A leucine sits at the end of a helix in the large ribosomal subunit protein uL22 of Natranaerobius thermophilus, the target of this nanobody design. With a nearby glycine, isoleucine and proline, it forms a small nonpolar patch bordered by glutamates and lysines. All structures and binding outcomes described here were computed, not measured.

Target sequence: MEAKATARYVRISPRKAREVIDMIRGKNIEEALGILQLTPKGATKPIEKVVKSAQANAENNFEMNPDSLYISECYVDEGPTLKRFRPRAMGRATPINKKTSHLTVVVKEQKEG

Starting nanobody: QVQLQESGGGLVQAGGSLRLSCAASGNGDSIDHMGWYRQAPGKERELVAGILDTGFEVYADSVKGRFTISRDNAKNTVYLQMNSLKPEDTAVYYCAVVVYEEGVDYEDYYYWGQGTQVTVSS

Backbone model:
């Protein structure tokens, strides 16, 4: 039995999000949150929110013990690219692409190893 | 404003031990988390060990069982006991403290020390 949370359309590139989310795969929830709270990267906050959401889903929807959860799976899917323009001198604008990501965290109750 | 003073680095043979210290001064009553990071030449800075305001300790997988972090809250000082050192542990070690403030970007939550060189010879 597992519980899952997904954050869609997060304004972080998939590469940068994967750098952080890969650090927490397989960790129990307390350790994963500690790693995130000690990691000075931009993707940390949205990933922490998804981890906490997955934990809450496990407790509320499946009556799992939140103290015994571990991250059984986590991944980043590429979201749509948002087109933006950066103003430049002389009335010009430079196009820029802002990548987005979908962040997924899956948790299970810890079973004996 | 938080100032950090690191000490304890140096040259040691493989299998040896070092103890790093980092004392925080200034507005130290607001420190949430403290930690040690390291950066080897040509590599990105990585978390080595940290200790949360709750006392929960976090370690990189590569140092578990060899390194021990501890914190003296009365002195706002964090220690890293490094045992069974390997040449792969050679790096500049940075102390950092996390101070949460509303309206501040996540990167500005971190105050960093100057770094102390740890060199492990084979």

Residues are numbered sequentially along each chain, not by an antibody scheme. In the starting model, that leucine, target L38, was surrounded by binder L47 of the framework, L52 and V58 of CDR2, and Y110 of CDR3. Binder F56 lay against target E30 and E31 on one side, while binder Y106 and W112 met target P40 on the other. Each trial mutated the best design so far, called the parent.

Trial 1 made T54R in CDR2, and the variant was predicted to bind more weakly. Neither threonine nor arginine held a steady contact with the target. In CDR3, binder Y106 gained packing on target K45 but lost its contact with K41 and its hydrogen bond to the G42 backbone, though the link to the mutation was unclear. The starting design remained the parent.

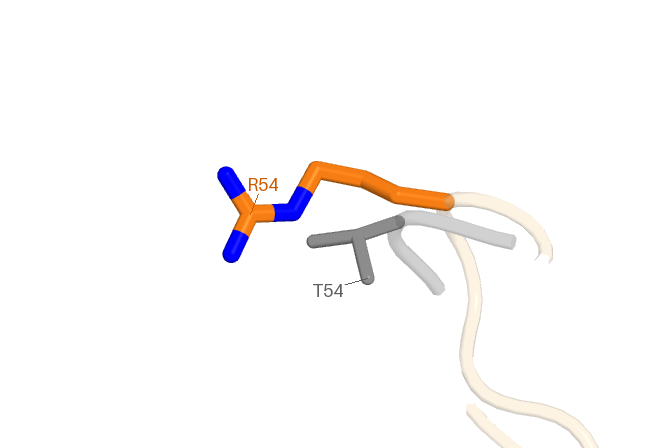
T54R, with the old side chain gray and the new one orange; target residues, blue in the close-ups, are too distant to appear here. Here and below, any dashes link polar atoms that lie close in one sampled model; the text follows the consensus of the predictions, so the two can differ.

Trial 2 combined V58I in CDR2 with Y100D and Y106K in CDR3, and was far inferior by the score. In the parent, V58 rested on target G34, I35 and L38, Y100 grazed Q37, and Y106 covered the loop from P40 to G42. The variant could not be placed reliably on the target. Crowding at position 58 or loss of the ring at 106 could have been responsible, but the effects were not separable.

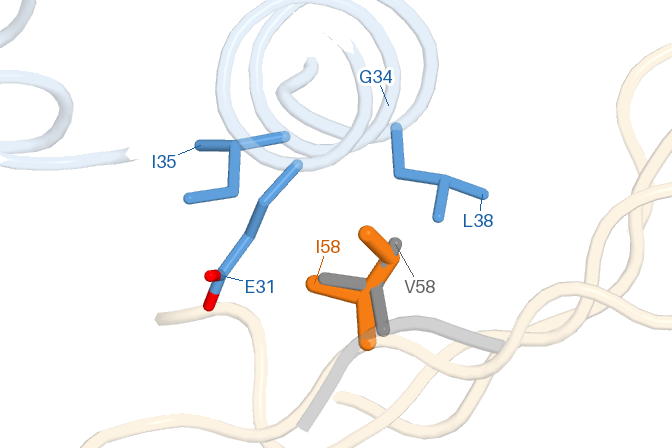
Binder V58I beside target E31, G34, I35 and L38.

In trial 3, Y110I in CDR3 gave much weaker predicted binding. The tyrosine had packed against target L38 and P40 and hydrogen-bonded to the backbone of Q37 and T39. With isoleucine, no dependable binding mode emerged. A short, branched side chain probably could not span the surface that the ring had covered.

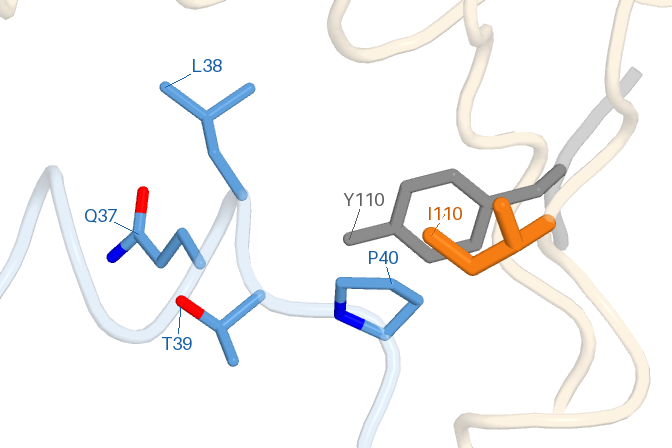
Binder Y110I with target Q37, L38, T39 and P40.

Trial 4 tested Y110N, which was also far inferior by the score. Asparagine can form hydrogen bonds, but it has neither the reach of tyrosine nor a broad nonpolar face to lay on target L38 and P40. That shortfall may explain why the binder's position became uncertain.

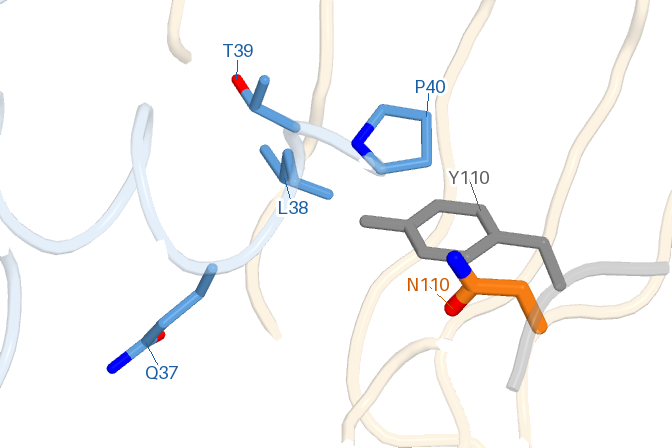
Binder Y110N with target Q37, L38, T39 and P40.

Trial 5 brought together T54R, F56Y and Y110F, and the result was predicted to bind more tightly. Binder R54 had no steady partner, and Y56 lay on target E30 and E31 as the phenylalanine had. Binder F110 gave up the tyrosine's hydrogen bonds but packed on target L38, T39 and P40. Meanwhile, binder Y106 traded its contacts with target K41 and G42 for packing on T44 and a hydrogen bond to the L36 backbone.

No single mutation could be credited, although the hydroxyl at position 110 was evidently dispensable in this combination. All three were carried into the new parent.

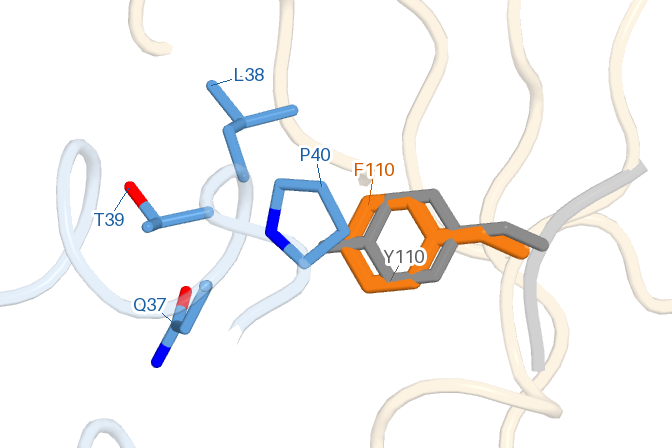
Binder Y110F with target Q37, L38, T39 and P40.

With F110N, the design of trial 6 was predicted to bind far more weakly. The ring that had covered target L38, T39 and P40 was gone, and no convincing complex formed. Since phenylalanine had no hydroxyl to lose, the result pointed to aromatic packing as the likely requirement at this position.

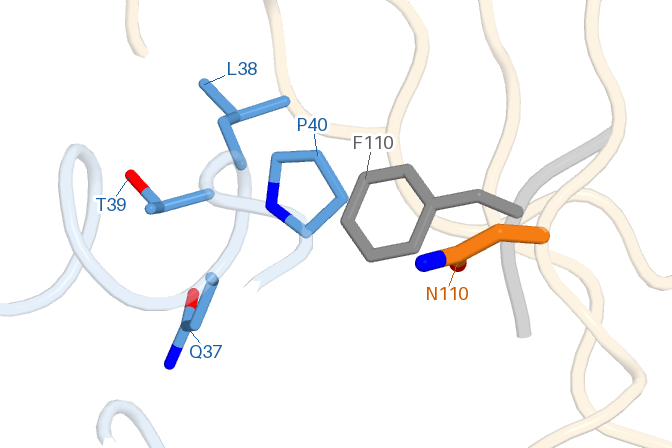
Binder F110N, overlaid on the parent's pose, with target Q37, L38, T39 and P40.

Trial 7 introduced L52F and Y59W in CDR2 and E107R in CDR3, a combination far inferior by the score. Binder L52 had fitted against target G34 and L38, Y59 had only brushed E31, and E107 had packed on K41 and hydrogen-bonded to the G42 backbone. The variant had no reliable pose. A ring may have been too bulky at position 52, or arginine may have been repelled by target K41.

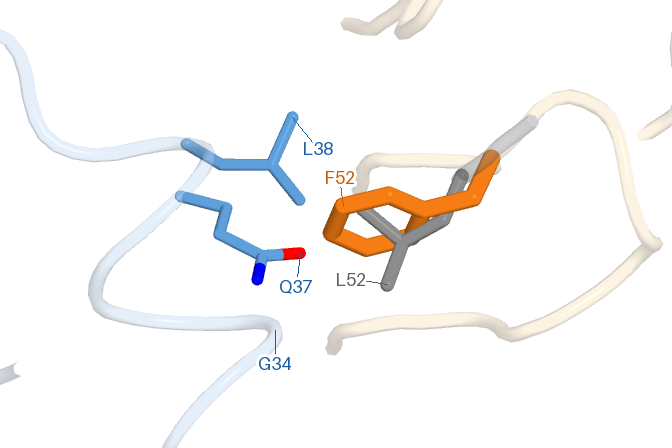
Binder L52F, overlaid on the parent's pose, with target G34, Q37 and L38.

Trial 8, R54S, left predicted binding essentially unchanged. Neither side chain engaged the target steadily, which fitted the indifference to size and charge. A hydrogen bond appeared between binder H33 and target Q37 without evident benefit, and the parent kept R54.

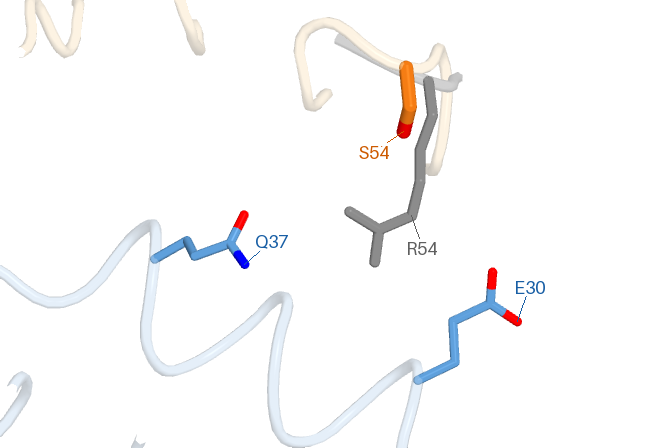
Binder R54S with target E30 and Q37.

Trial 9 made L52Y alone, and predicted binding was much weaker. The leucine had sat on target G34 and L38, whereas the tyrosine variant could not be positioned with confidence. Because glycine has no side chain, a binder can approach the helix closely there, probably leaving too little room for a ring. The same reasoning could apply to L52F in trial 7.

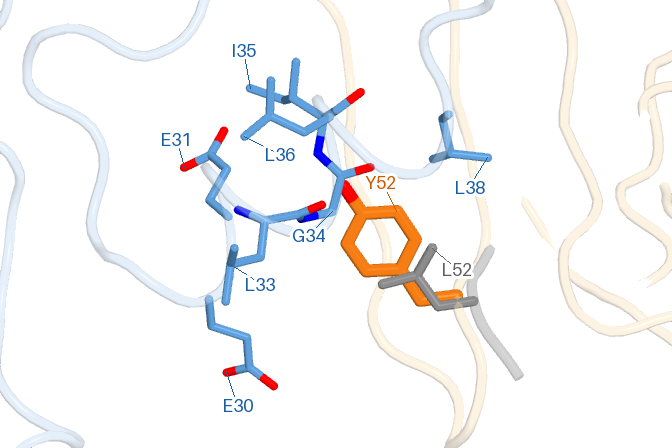
Binder L52Y, overlaid on the parent's pose, with target residues including E30, E31, G34 and L38.

Trial 10 paired Y100N with Y106F in CDR3 and was inferior by the score. Binder N100 lost the tyrosine's faint contact with target Q37. Binder Y106 had hydrogen-bonded to the backbone of target L36 and Q37 and packed on T44, but F106 merely skimmed K45. A new salt bridge from binder D108 to target K45 apparently did not compensate. The missing hydroxyl at 106 was a plausible cause, though Y100N may have contributed.

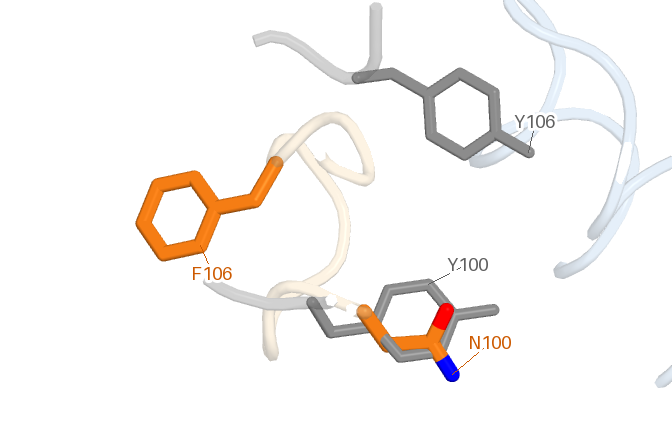
Binder Y106F and Y100N, with the parent overlaid on the new pose and no target residue near enough to draw.

The V58W variant of trial 11 was predicted to bind far more weakly. Valine had nestled against target G34, I35 and L38, and with tryptophan the model found no trustworthy arrangement. As at position 52, a large ring probably could not fit so close to the helix.

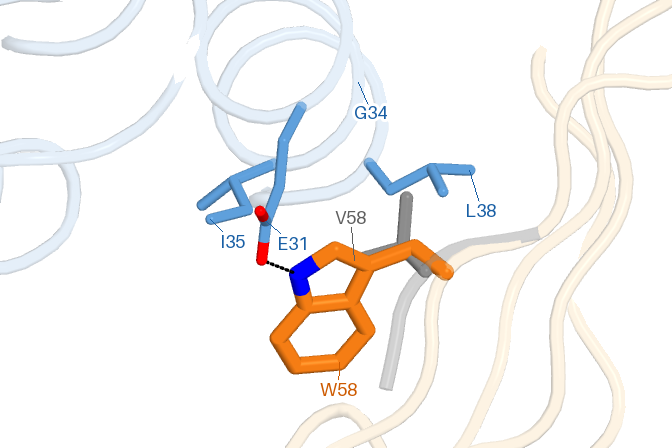
Binder V58W beside target E31, G34, I35 and L38.

Trial 12 made D108N in CDR3, which proved superior by the score. The parent's aspartate had no steady contact, whereas asparagine hydrogen-bonded to target K45. Binder H33 gained a hydrogen bond to target Q37, and binder Y100 packed on Q37 and hydrogen-bonded to E48. Binder Y106, in turn, let go of target L36 and T44.

Removing a negative charge near a lysine might seem unfavorable. An amide, however, can both donate and accept hydrogen bonds and costs less to withdraw from water, which may have let this acidic loop settle differently. The variant became the parent.

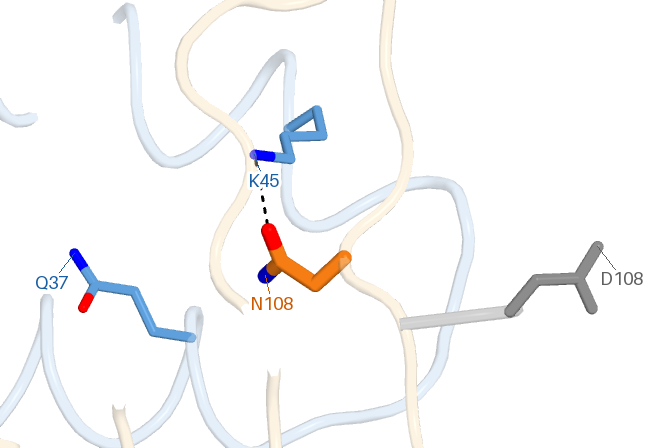
Binder D108N, with the parent overlaid on the new pose, beside target Q37 and K45.

In trial 13, Y56H in CDR2 and V98Q in CDR3 greatly weakened predicted binding. Binder Y56 had lain across target E30 and E31, while V98 had lightly touched Q37 and L38. No credible pose remained to show what had changed. Histidine may have offered too little packing surface, or glutamine may have been too long and polar beside target L38.

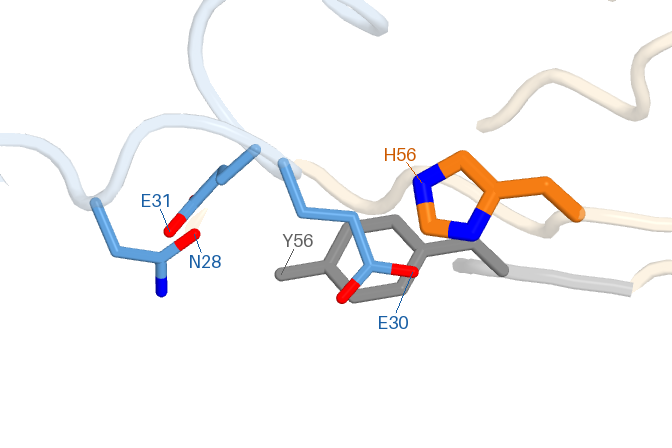
Binder Y56H with target N28, E30 and E31.

Trial 14 combined G50I in CDR2 with E101Y and G103Y in CDR3, and by the score it was far inferior. Binder G50 had been just within reach of target L38, the E101 backbone had hydrogen-bonded to target K45, and G103 had grazed that lysine. The variant's placement was unresolved. Replacing the glycines added bulk and restricted the backbone, either of which could have disturbed the fit.

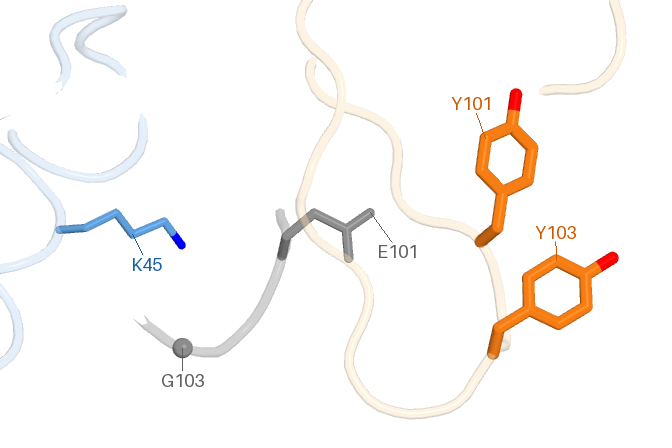
Binder G103Y and E101Y, overlaid on the parent's pose, with target K45.

Trial 15 made V98I, G103S and N108D, all in CDR3, and was predicted to bind more weakly. Binder I98 touched target Q37 and L38 as lightly as valine had, while positions 103 and 108 lost contact with K45. The other changes of trial 12 were also reversed: binder H33 and Y100 lost the contacts they had gained, and Y106 returned to target L36 and T44. This symmetry implicated N108D without clearing the other two mutations.

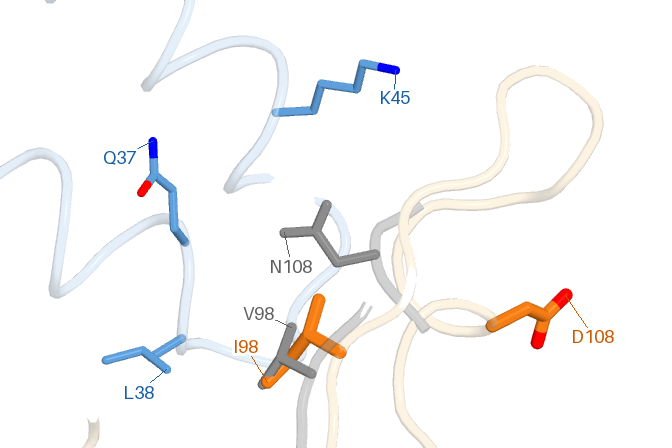
Binder V98I and N108D with target Q37, L38 and K45.

Trial 16 joined M34T in CDR1 with E107P in CDR3, giving a design predicted to bind more tightly. Binder T34, like the methionine, scarcely reached target L38. Binder P107 kept a marginal contact with target K45 and lost one with G42. Elsewhere, framework Y37 gained packing on target L38, although binder E44 came close to the like-charged target E19.

The mutated residues' own contacts did not explain the gain. Proline may have stiffened CDR3, or threonine may have adjusted the nanobody's internal packing. Both mutations were kept.

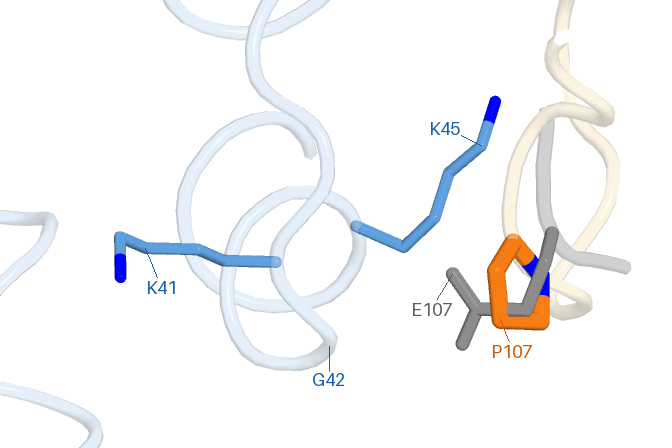
Binder E107P with target K41, G42 and K45.

Trial 17 tested H33N, R54N and P107E, one in each CDR, and was inferior by the score. In this parent, H33 hydrogen-bonded to target Q37 and packed on L38, and R54 now formed a salt bridge with target E30. The asparagines kept only glancing contacts with Q37 and E30, respectively, and binder Y100 lost a hydrogen bond to Q37. Binder E107 gained contacts with target K41 and G42, and binder V98 packed on L38, but these apparently did not offset the losses.

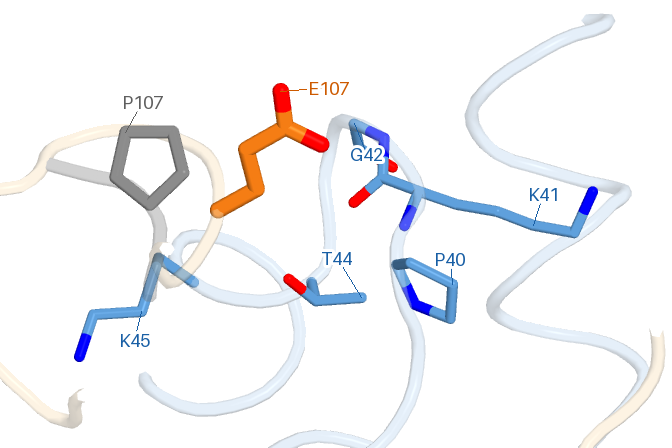
Binder P107E with target P40, K41, G42, T44 and K45.

The best design overall was that of trial 16, carrying M34T, T54R, F56Y, E107P, D108N and Y110F. It was far superior to the starting nanobody by the score, and its interface was predicted with confidence.

Final nanobody: QVQLQESGGGLVQAGGSLRLSCAASGNGDSIDHTGWYRQAPGKERELVAGILDRGYEVYADSVKGRFTISRDNAKNTVYLQMNSLKPEDTAVYYCAVVVYEEGVDYPNYFYWGQGTQVTVSS

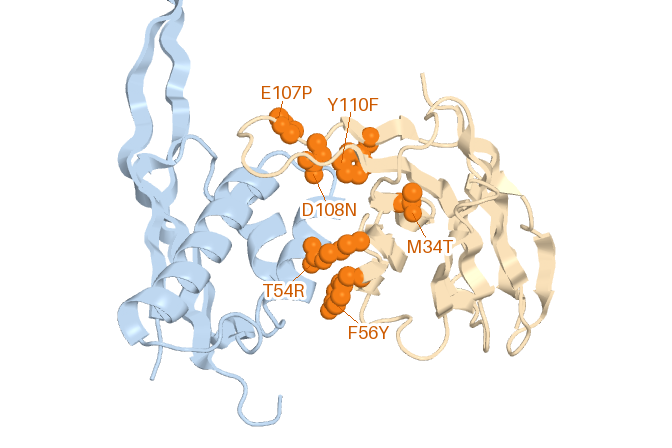
The whole final complex, with the target pale blue, the binder pale orange and the side chains that differ from the start as orange spheres.

The predictions favored a binder that enclosed target L38 closely, using H33, Y37, L47, L52, V58 and F110, with W112 joining F110 on target P40. Binder position 110 called for an aromatic ring, since phenylalanine and tyrosine served where isoleucine and asparagine did not. Positions 52 and 58, facing target G34, suited the compact aliphatic side chains of leucine and valine, and position 56 accepted phenylalanine or tyrosine over target E30 and E31.

Around this core, the favored design had polar partners for the target's rim. Asparagine was preferred to aspartate at binder position 108, beside target K45, and binder Y100 hydrogen-bonded to target Q37, E48 and K52. Salt bridges linked binder E44, R54, D61, K64 and E102 to target K41, E30, K27, E31 and K52, respectively, though their individual worth was not established. Above all, the predictions argued against removing the ring at binder position 110 or adding one at 52 or 58.